Mutating a nanobody against DndE

The target is the DNA sulfur modification protein DndE from Clostridia, possibly a single domain of it: MEKSLELINTATNRFGLALTQTQMLALNERRVKALANTGRIEFGEGILQQLVIKFCASPYLDSHNYESTLAELQDIFYHFKSECHDSITDDGLLCAMATLFDGKAGGSTRYIADIDPREMKKLVREYE

The starting nanobody, numbered sequentially like the target: EVQLVESGGGLVQAGGSLRLSCVASGITFRHSNSAWYRQPPGNERDWVATIADDKTKYADSVKGRFTVSRDNAKNTLYLQMNSLEPEDTATYYCWDMYRGIWGQGTLVTVSS

Computed backbone of the complex, before any changes:
């Protein structure tokens, strides 16, 4: 936990973004609940590091909305993994979500969350 | 074949300006983000600026001096660099999120 937080913050500090330990614990607790509905087995912080890497350069993220936006994106990731299972890859989904976030969604997590799973599967295929 | 090709680098005196260009071929810049990174001699690649549709974000070290822009009709990403300092010496790289690809880089040297 402490070393993972240090690695994440070292990667994001140049973008003006950092998590506190309390925020990282809260994100992990939220992830564990979302994960329980998917049948996935994960270790450590799961998808969080990959999420951070895909999104931290985004102009729609700043220090004020960072933790809350990550929490929503994490939930959205597991929502689509639950709906689409093995038909989409983790990296493909992360790429599609990041592309939407900086594109059509204009920084709106709600826009991404509301996408029909069949439409999301089509979008993910562009990255596979 | 998908390529990003940077150009516009060179030697410039401190306080000077340069405009870098990055032309995409085999892909089009889209409504996702594109970015400039730089690698100073002997150091790791470091983020400079990102542009998405109507929004930009800059590293603190370049804010107010550098401007990123994109001309989708010309399929080109730009970096206008003003008030250059020796610390800006680096190879500058273009990056496109849609395909996850990098250009080959263009060297900028800022002399005292």
């Amino acid at each position: 936990m402490e070393k993972s937080l240090e690695l994440i913050n070292t990667a994001t500090n140049r973008f003006g973004l950092a998590l506190t330990q309390t925020q990282m614990l809260a994100l992990n607790e939220r992830r564990v609940k979302a994960l329980a509905n998917t049948g996935r087995i994960e270790f450590g912080e799961g998808i969080l590091q990959q999420l951070v890497i895909k999104f931290c350069a985004s102009p729609y993220l700043d220090s004020h909305n960072y933790e809350s936006t990550l929490a929503e994106l994490q939930d959205i990731f597991y929502h689509f993994k639950s709906e689409c299972h093995d038909s989409i890859t983790d990296d493909g989904l992360l790429c599609a979500m990041a592309t939407l976030f900086d594109g059509k969604a204009g920084g709106s997590t709600r826009y991404i969350a509301d996408i029909d799973p069949r439409e999301m599967k089509k979008l993910v295929r562009e990255y596979e | 074949e998908v390529q990003l090709v940077e150009s516009g680098g060179g030697l410039v005196q401190a306080g000077g300006s340069l405009r870098l260009s990055c032309v995409a071929s085999g892909i089009t810049f889209r409504h996702s983000n594109s970015a400039w990174y730089r690698q100073p001699p002997g150091n790791e690649r470091d983020w400079v600026a990102t542009i998405a549709d109507d929004k930009t974000k800059y590293a603190d070290s370049v804010k107010g001096r550098f401007t990123v822009s994109r001309d989708n009709a010309k399929n080109t990403l730009y970096l206008q660099m003003n008030s250059l300092e020796p610390e800006d010496t680096a190879t500058y790289y273009c990056w496109d999120m849609y395909r996850g690809i990098w250009g080959q880089g263009t060297l900028v040297t800022v002399s005292s």

Every structure and binding outcome described here is computed, not measured.

What happens when the binder's lysine 57 is changed to isoleucine? This CDR2 lysine hydrogen-bonds to the target's backbone at Phe15, Cys56, Ser58 and Leu61, and rests against Phe15 and Pro59. The mutant is predicted to bind far worse than its parent sequence, the best design so far, and has no reliable pose. Isoleucine is shorter and lacks the amine, so it probably leaves those backbone groups without a partner.

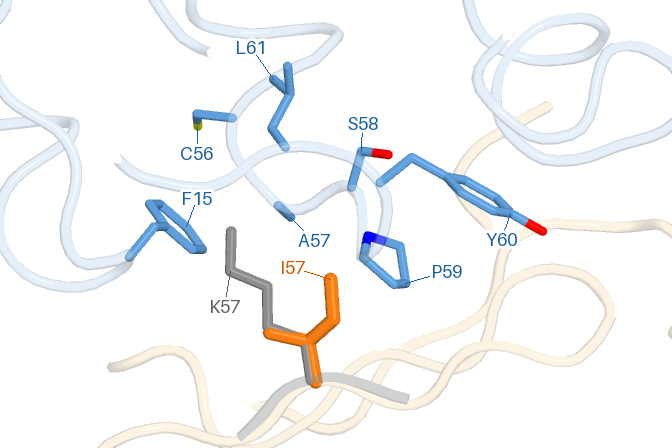
Lysine 57 to isoleucine, overlaid on the parent's pose near the target's Phe15, Cys56, Ser58 and Leu61, with the old side chain gray, the new one orange and target residues blue. In every panel, a dashed line is a polar contact in that particular model; the text goes by what most predictions agree on, which may be fewer bonds.

How does the binder fare with histidine 31 to tyrosine and tyrosine 98 to phenylalanine? His31, in CDR1, only grazes the target's Thr99 and Gly103, while Tyr98, in CDR3, hydrogen-bonds to its Glu126 and lies against its Tyr127. The result is a large predicted loss. The model cannot place the mutant with confidence, and either mutation could be responsible.

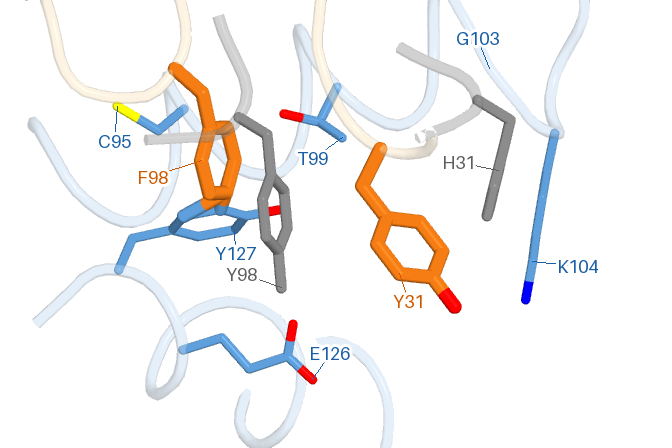
Histidine 31 to tyrosine and tyrosine 98 to phenylalanine, with the target's Thr99, Gly103, Glu126 and Tyr127.

What about aspartate 53 to arginine together with lysine 57 to arginine? Asp53, in CDR2, brushes the target's Asp102 and Gly103, and Lys57 holds its cluster of backbone hydrogen bonds. Predicted binding is much weaker, and the pose is uncertain. Arginine's broad, flat tip may not fit where lysine's compact amine does, though the mutation at 53 could also be at fault.

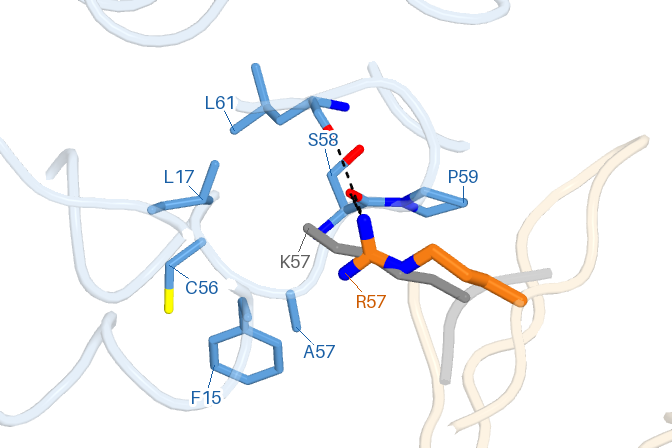
The lysine 57 to arginine mutation, with the target's Phe15, Cys56, Ser58 and Leu61.

What comes of pairing histidine 31 to tyrosine with threonine 50 to tyrosine? His31 is at the edge of contact, whereas Thr50, in CDR2, hydrogen-bonds to the backbone of the target's Ala57 and sits against its Pro59. The mutant is far less likely to bind, by the model, which finds no dependable pose. A large ring may crowd threonine's place, but Tyr31 could equally be the cause.

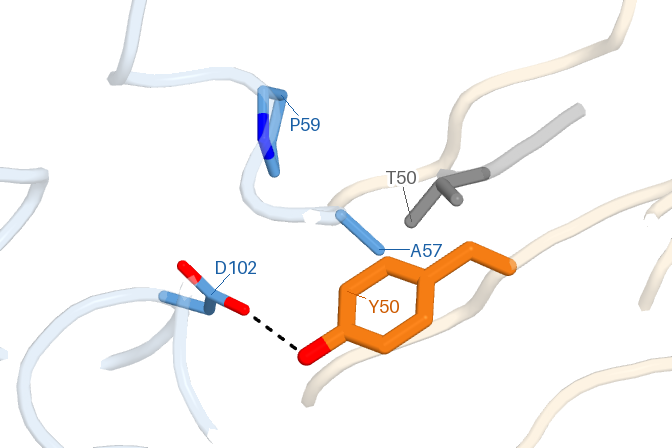
Threonine 50 to tyrosine, beside the target's Ala57, Pro59 and Asp102.

What does tyrosine 98 to threonine do on its own? The binder's tyrosine reaches the target's Glu126 with a hydrogen bond and leans on its Tyr127. This mutant is a much poorer predicted binder. With no trustworthy pose, there are no new contacts to explain why.

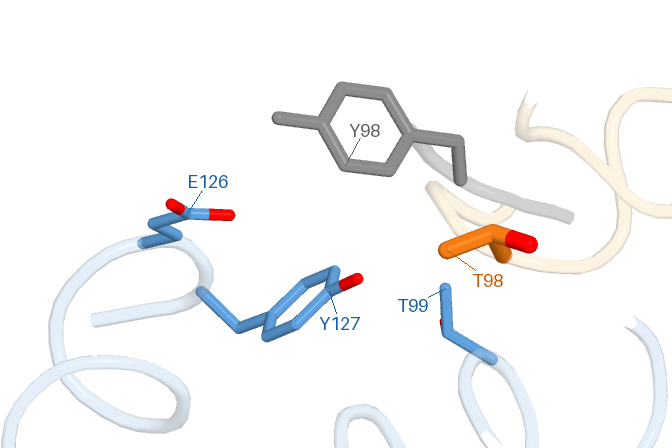
Tyrosine 98 to threonine, overlaid on the parent's pose near the target's Glu126 and Tyr127.

How do serine 32 to threonine and alanine 52 to threonine work together? Ser32, in CDR1, skims the target's Thr99, Asp102 and Gly103, and Ala52, in CDR2, nestles against its Pro59 and Asp102. Predicted binding falls sharply, leaving no clear pose. Both mutations add a branched side chain, and space may be tight at 52, but their effects cannot be separated.

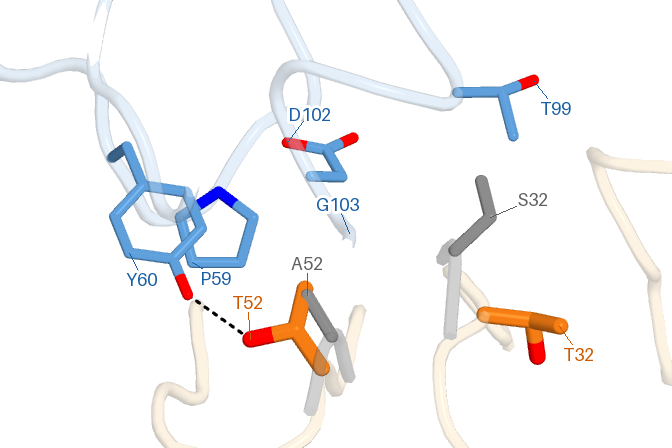
Serine 32 to threonine and alanine 52 to threonine, with the target's Pro59, Thr99 and Asp102.

What if tyrosine 98 goes to methionine? A flexible, greasy chain replaces the ring that meets the target's Glu126 and Tyr127. The mutant is predicted to bind far worse. Its placement is again too uncertain to reveal a reason.

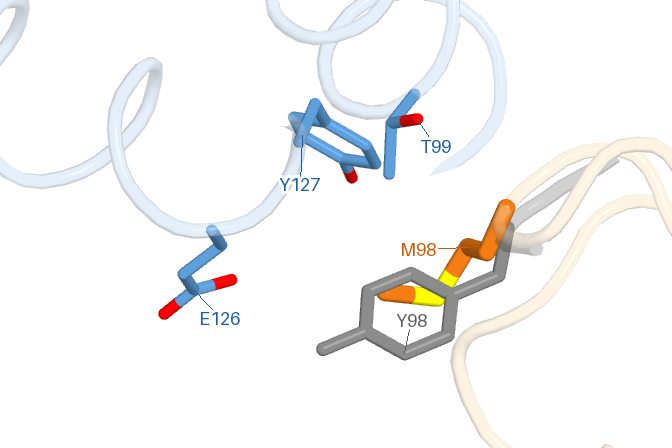
Tyrosine 98 to methionine, overlaid on the parent's pose near the target's Glu126 and Tyr127.

What is the effect of methionine 97 to valine? The binder's Met97, in CDR3, lies against Ala98 in a helix of the target. The predicted loss is large, and no pose is convincing. Valine is short and branches close to the backbone, so it may lack the reach this position needs.

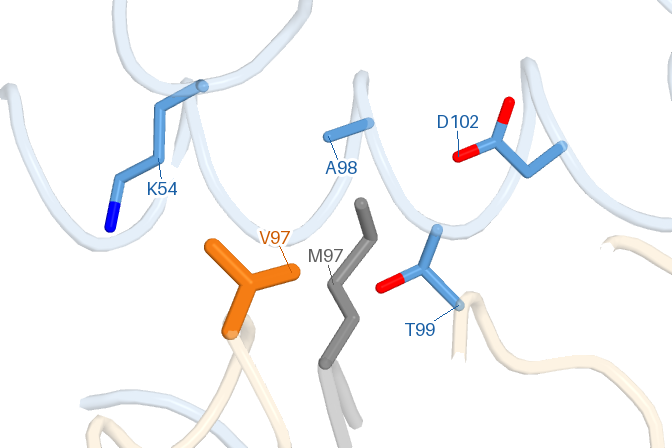
Methionine 97 to valine, with the target's Lys54, Ala98, Thr99 and Asp102.

How does aspartate 54 to glutamate compare? This CDR2 aspartate forms a hydrogen bond with the target's Tyr60. Predicted binding is about the same, and the parent sequence is kept. The longer glutamate makes no consistent contact with the target, which suggests that the aspartate's bond contributes little.

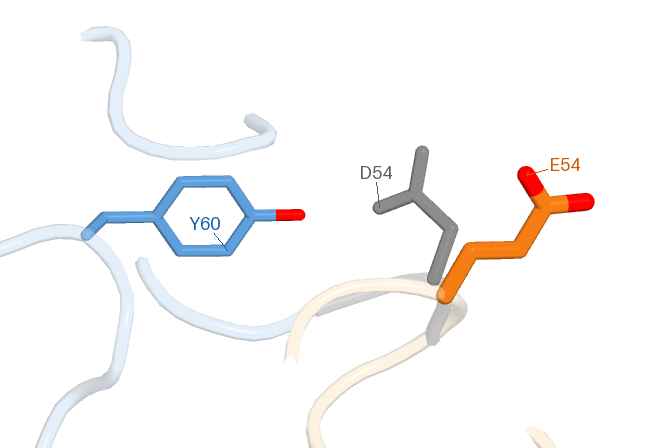
Aspartate 54 to glutamate, near the target's Tyr60.

What follows from serine 32 to tyrosine plus aspartate 53 to threonine? Both old residues sit at the fringe of the target's Asp102 and Gly103, with Ser32 also near its Thr99. The mutant is about as likely to bind, by the model, so the parent sequence stays. Tyr32 settles against the target's Thr99, Thr53 hydrogen-bonds to the backbone of Asp102 and Gly103, and the binder's Asp54 backbone bonds to Tyr60. However, the binder's Lys57 loses its bond to the target's Ser58, which may offset these additions.

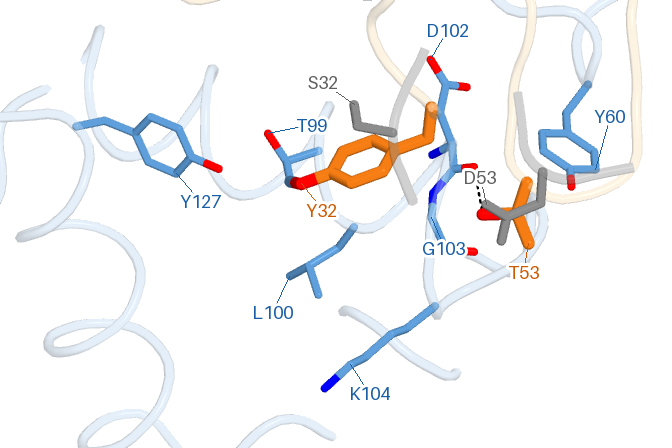
Serine 32 to tyrosine and aspartate 53 to threonine, with the target's Thr99, Asp102 and Gly103.

What about serine 32 to asparagine with lysine 57 to glutamate? Ser32 has only glancing contact, while Lys57 bonds to the backbone of the target's loop around Ser58. The mutant is a far poorer predicted binder, without a reliable pose. A negative carboxylate cannot donate hydrogen bonds to backbone oxygens, making Glu57 the likelier cause, although it is not tested alone.

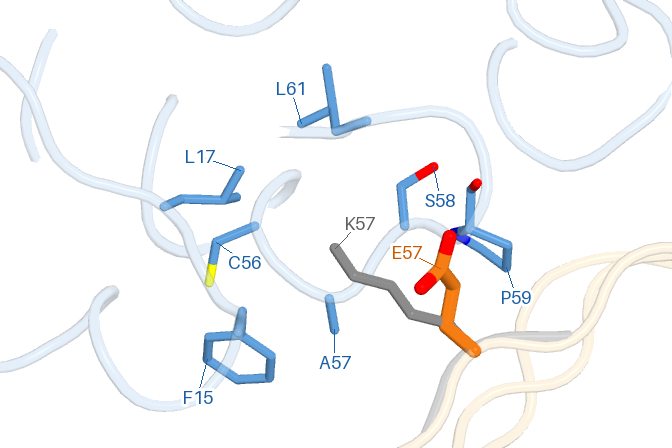
Lysine 57 to glutamate, overlaid on the parent's pose near the target's Phe15, Cys56, Ser58 and Leu61.

What happens with lysine 55 to alanine and tyrosine 98 to alanine? Lys55, in CDR2, lies against the target's Pro59 and Tyr60, and Tyr98 engages its Glu126 and Tyr127. The mutant is predicted to bind better and becomes the parent sequence. Both alanines keep the packing partners of the old residues, though the Glu126 bond is gone. The binder's Asp53 now rests on the target's Gly103 and bonds backbone to backbone with Asp102, and its Asp54 bonds to Tyr60 through the backbone instead of the side chain. Smaller residues may let CDR2 seat more closely, but this pair does not show which mutation matters.

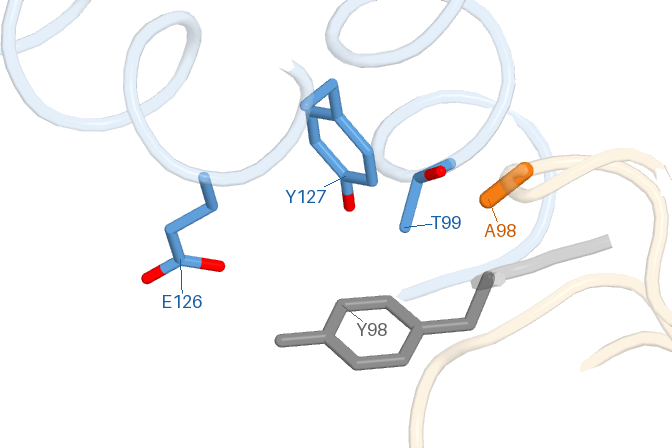
The tyrosine 98 to alanine mutation, with the target's Thr99, Glu126 and Tyr127.

What does threonine 56 to leucine do to this new parent sequence? Thr56, in CDR2, makes only faint contact with the target's Pro59. Predicted binding is much weaker. Leucine is just as marginal there, and the binder's Ala52 loses its packing against the target's Tyr60. The loop may shift, but the contacts hardly explain so large a drop.

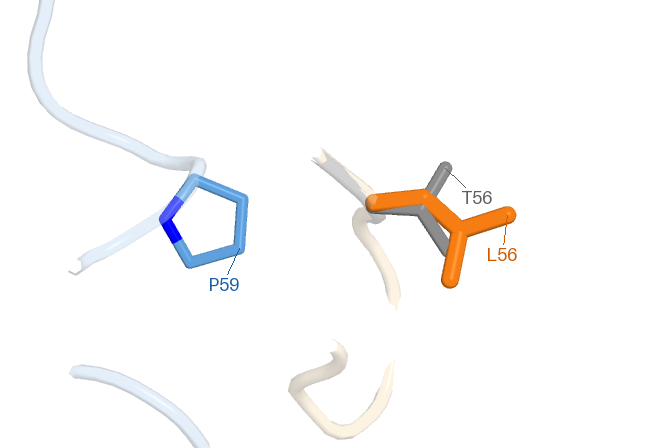
Threonine 56 to leucine, near the target's Pro59.

How does the binder respond to serine 32 to arginine and threonine 50 to asparagine? Ser32 now only grazes the target's Thr99, while Thr50 bonds to its Ala57 backbone and touches Pro59. The outcome is a predicted loss. Arg32 forms a salt bridge with the target's Glu126 and lies against Tyr127. Asn50 keeps the Pro59 contact but not the hydrogen bond, and the binder's framework Asp46 loses its salt bridge to the target's Arg14. The new ion pair apparently does not repay those losses.

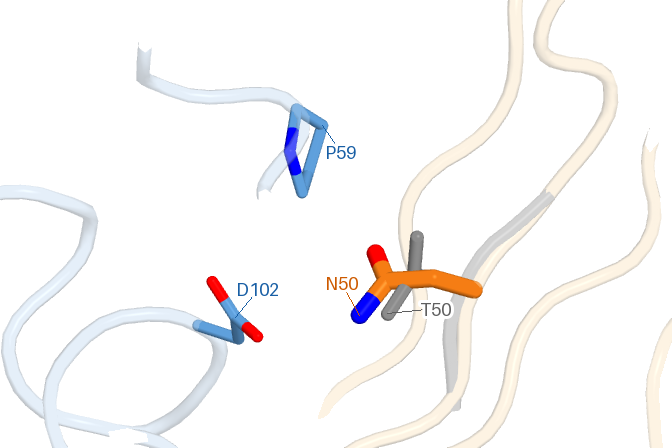
Threonine 50 to asparagine near the target's Pro59 and Asp102, with the parent overlaid on the mutant's pose.

What results from aspartate 54 to isoleucine with alanine 55 to tyrosine? The backbone of Asp54 bonds to the target's Tyr60, and Ala55 sits against its Pro59 and Tyr60. The mutant is much less likely to bind, by the model, and its position is unresolved. Two bulky, largely hydrophobic residues may distort this CDR2 turn, though neither can be singled out.

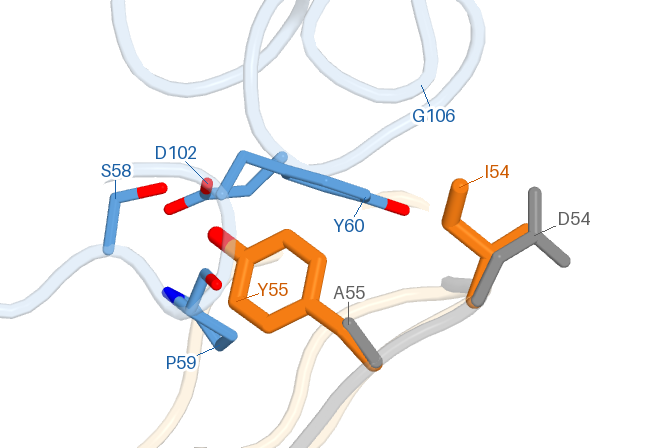
Aspartate 54 to isoleucine and alanine 55 to tyrosine, overlaid on the parent's pose near the target's Pro59 and Tyr60.

What about serine 32 to glycine alongside aspartate 53 to asparagine? Ser32 brushes the target's Thr99, and Asp53 rests on its Gly103 with a backbone bond to Asp102. This is a predicted gain, and both mutations pass into the parent sequence. Gly32 remains peripheral, while Asn53 hydrogen-bonds to the target's Tyr60 and to the backbone of Asp102 and Gly103. The binder's Ala52 and Asp54 lose contacts with Tyr60, as does its His31 with the target's Lys104. A neutral amide plausibly suits the neighborhood of the acidic Asp102 better than a carboxylate, but glycine may share the credit.

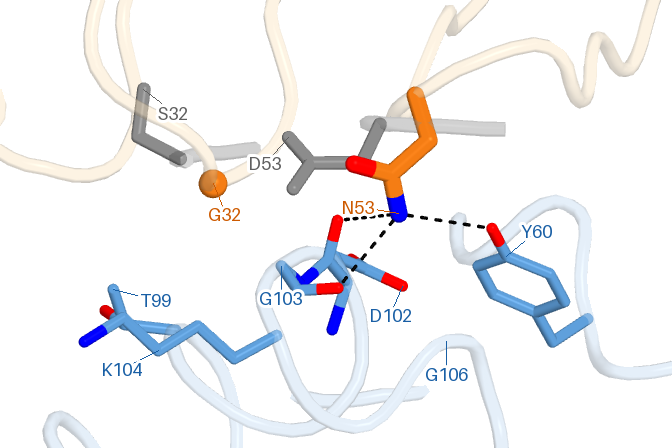
Serine 32 to glycine and aspartate 53 to asparagine, with the target's Tyr60, Asp102 and Gly103.

What if position 55 goes back, alanine 55 to lysine? The alanine touches the target's Pro59 and Tyr60. Predicted binding is essentially unchanged, and the parent sequence keeps alanine. Lysine meets the same residues, probably through the base of its side chain. This hints that the earlier double alanine gain owed more to the binder's position 98, although the background has since changed.

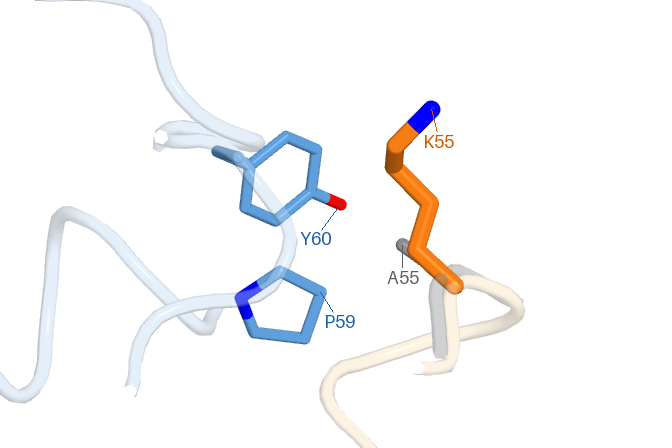
Alanine 55 to lysine, with the target's Pro59 and Tyr60.

What is the effect of isoleucine 51 to proline? This CDR2 residue scarcely reaches the target's Pro59. The mutant is predicted to bind far worse and cannot be placed reliably. Proline removes a backbone hydrogen-bond donor and restricts the chain, so it likely disturbs the strand carrying the binder's Thr50 and Ala52.

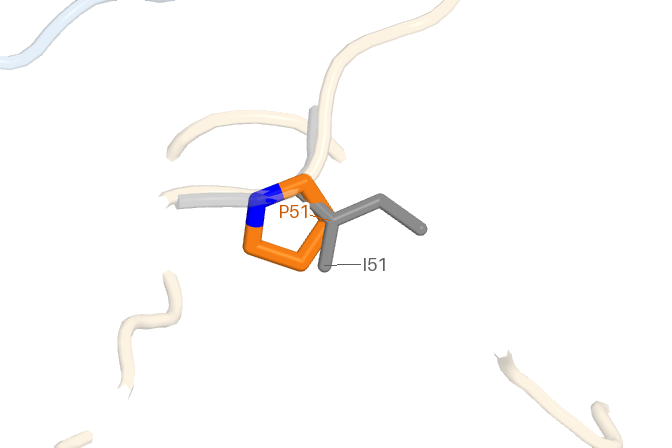
Isoleucine 51 to proline, overlaid on the parent's pose, with no target residue close enough to draw.

How does methionine 97 to glutamine fare? The methionine lies against the target's Ala98 without a hydrogen bond. The mutant is a better predicted binder and becomes the parent sequence. Gln97 hydrogen-bonds to the backbone of the target's Ala98. It probably succeeds by keeping the reach that valine lacks while adding a polar tip.

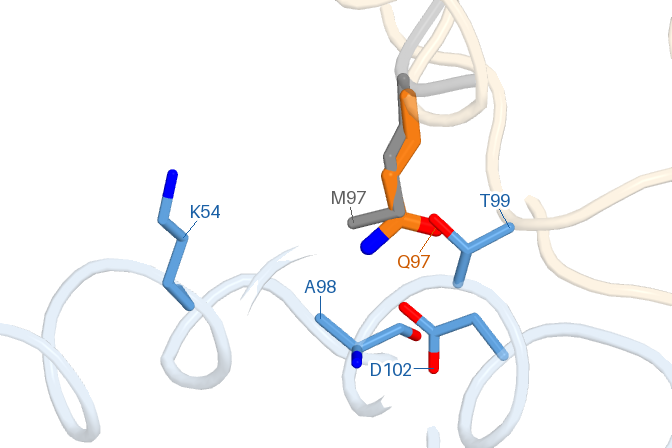
Methionine 97 to glutamine, with the target's Lys54, Ala98, Thr99 and Asp102.

That mutant is the best design overall, predicted to bind far better than the start and with a confidently modelled interface. It carries serine 32 to glycine, aspartate 53 to asparagine, lysine 55 to alanine, methionine 97 to glutamine and tyrosine 98 to alanine.

Its sequence is: EVQLVESGGGLVQAGGSLRLSCVASGITFRHGNSAWYRQPPGNERDWVATIANDATKYADSVKGRFTVSRDNAKNTLYLQMNSLEPEDTATYYCWDQARGIWGQGTLVTVSS

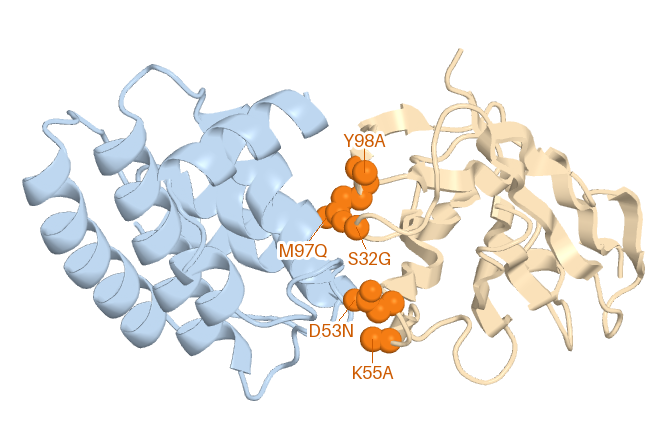
The final complex, with the target pale blue, the binder pale orange and side chains that differ from the start as orange spheres.

What does DndE want from a binder? The predictions favor side chains that hydrogen-bond to its exposed backbone: lysine at binder position 57 for Phe15, Cys56, Ser58 and Leu61, threonine at 50 for Ala57, asparagine at 53 for Asp102 and Gly103, and glutamine at 97 for Ala98. Alanine at 52 fits against the target's Pro59, as does either alanine or lysine at 55. The binder's Asn33, Asp46 and Trp47 are never mutated, but in the model Asn33 bonds to the target's Asp102, Asp46 pairs with Arg14, and Trp47 lies against Arg14 and Phe15.

The predictions favor alanine at binder position 98 and accept glycine at 32, each introduced with a partner mutation. They disfavor replacing Lys57, and placing proline at 51, leucine at 56, valine at 97, or threonine or methionine at 98. Larger residues at 31, 50 and 52, and isoleucine at 54 with tyrosine at 55, also bring predicted losses, though only paired mutations test them.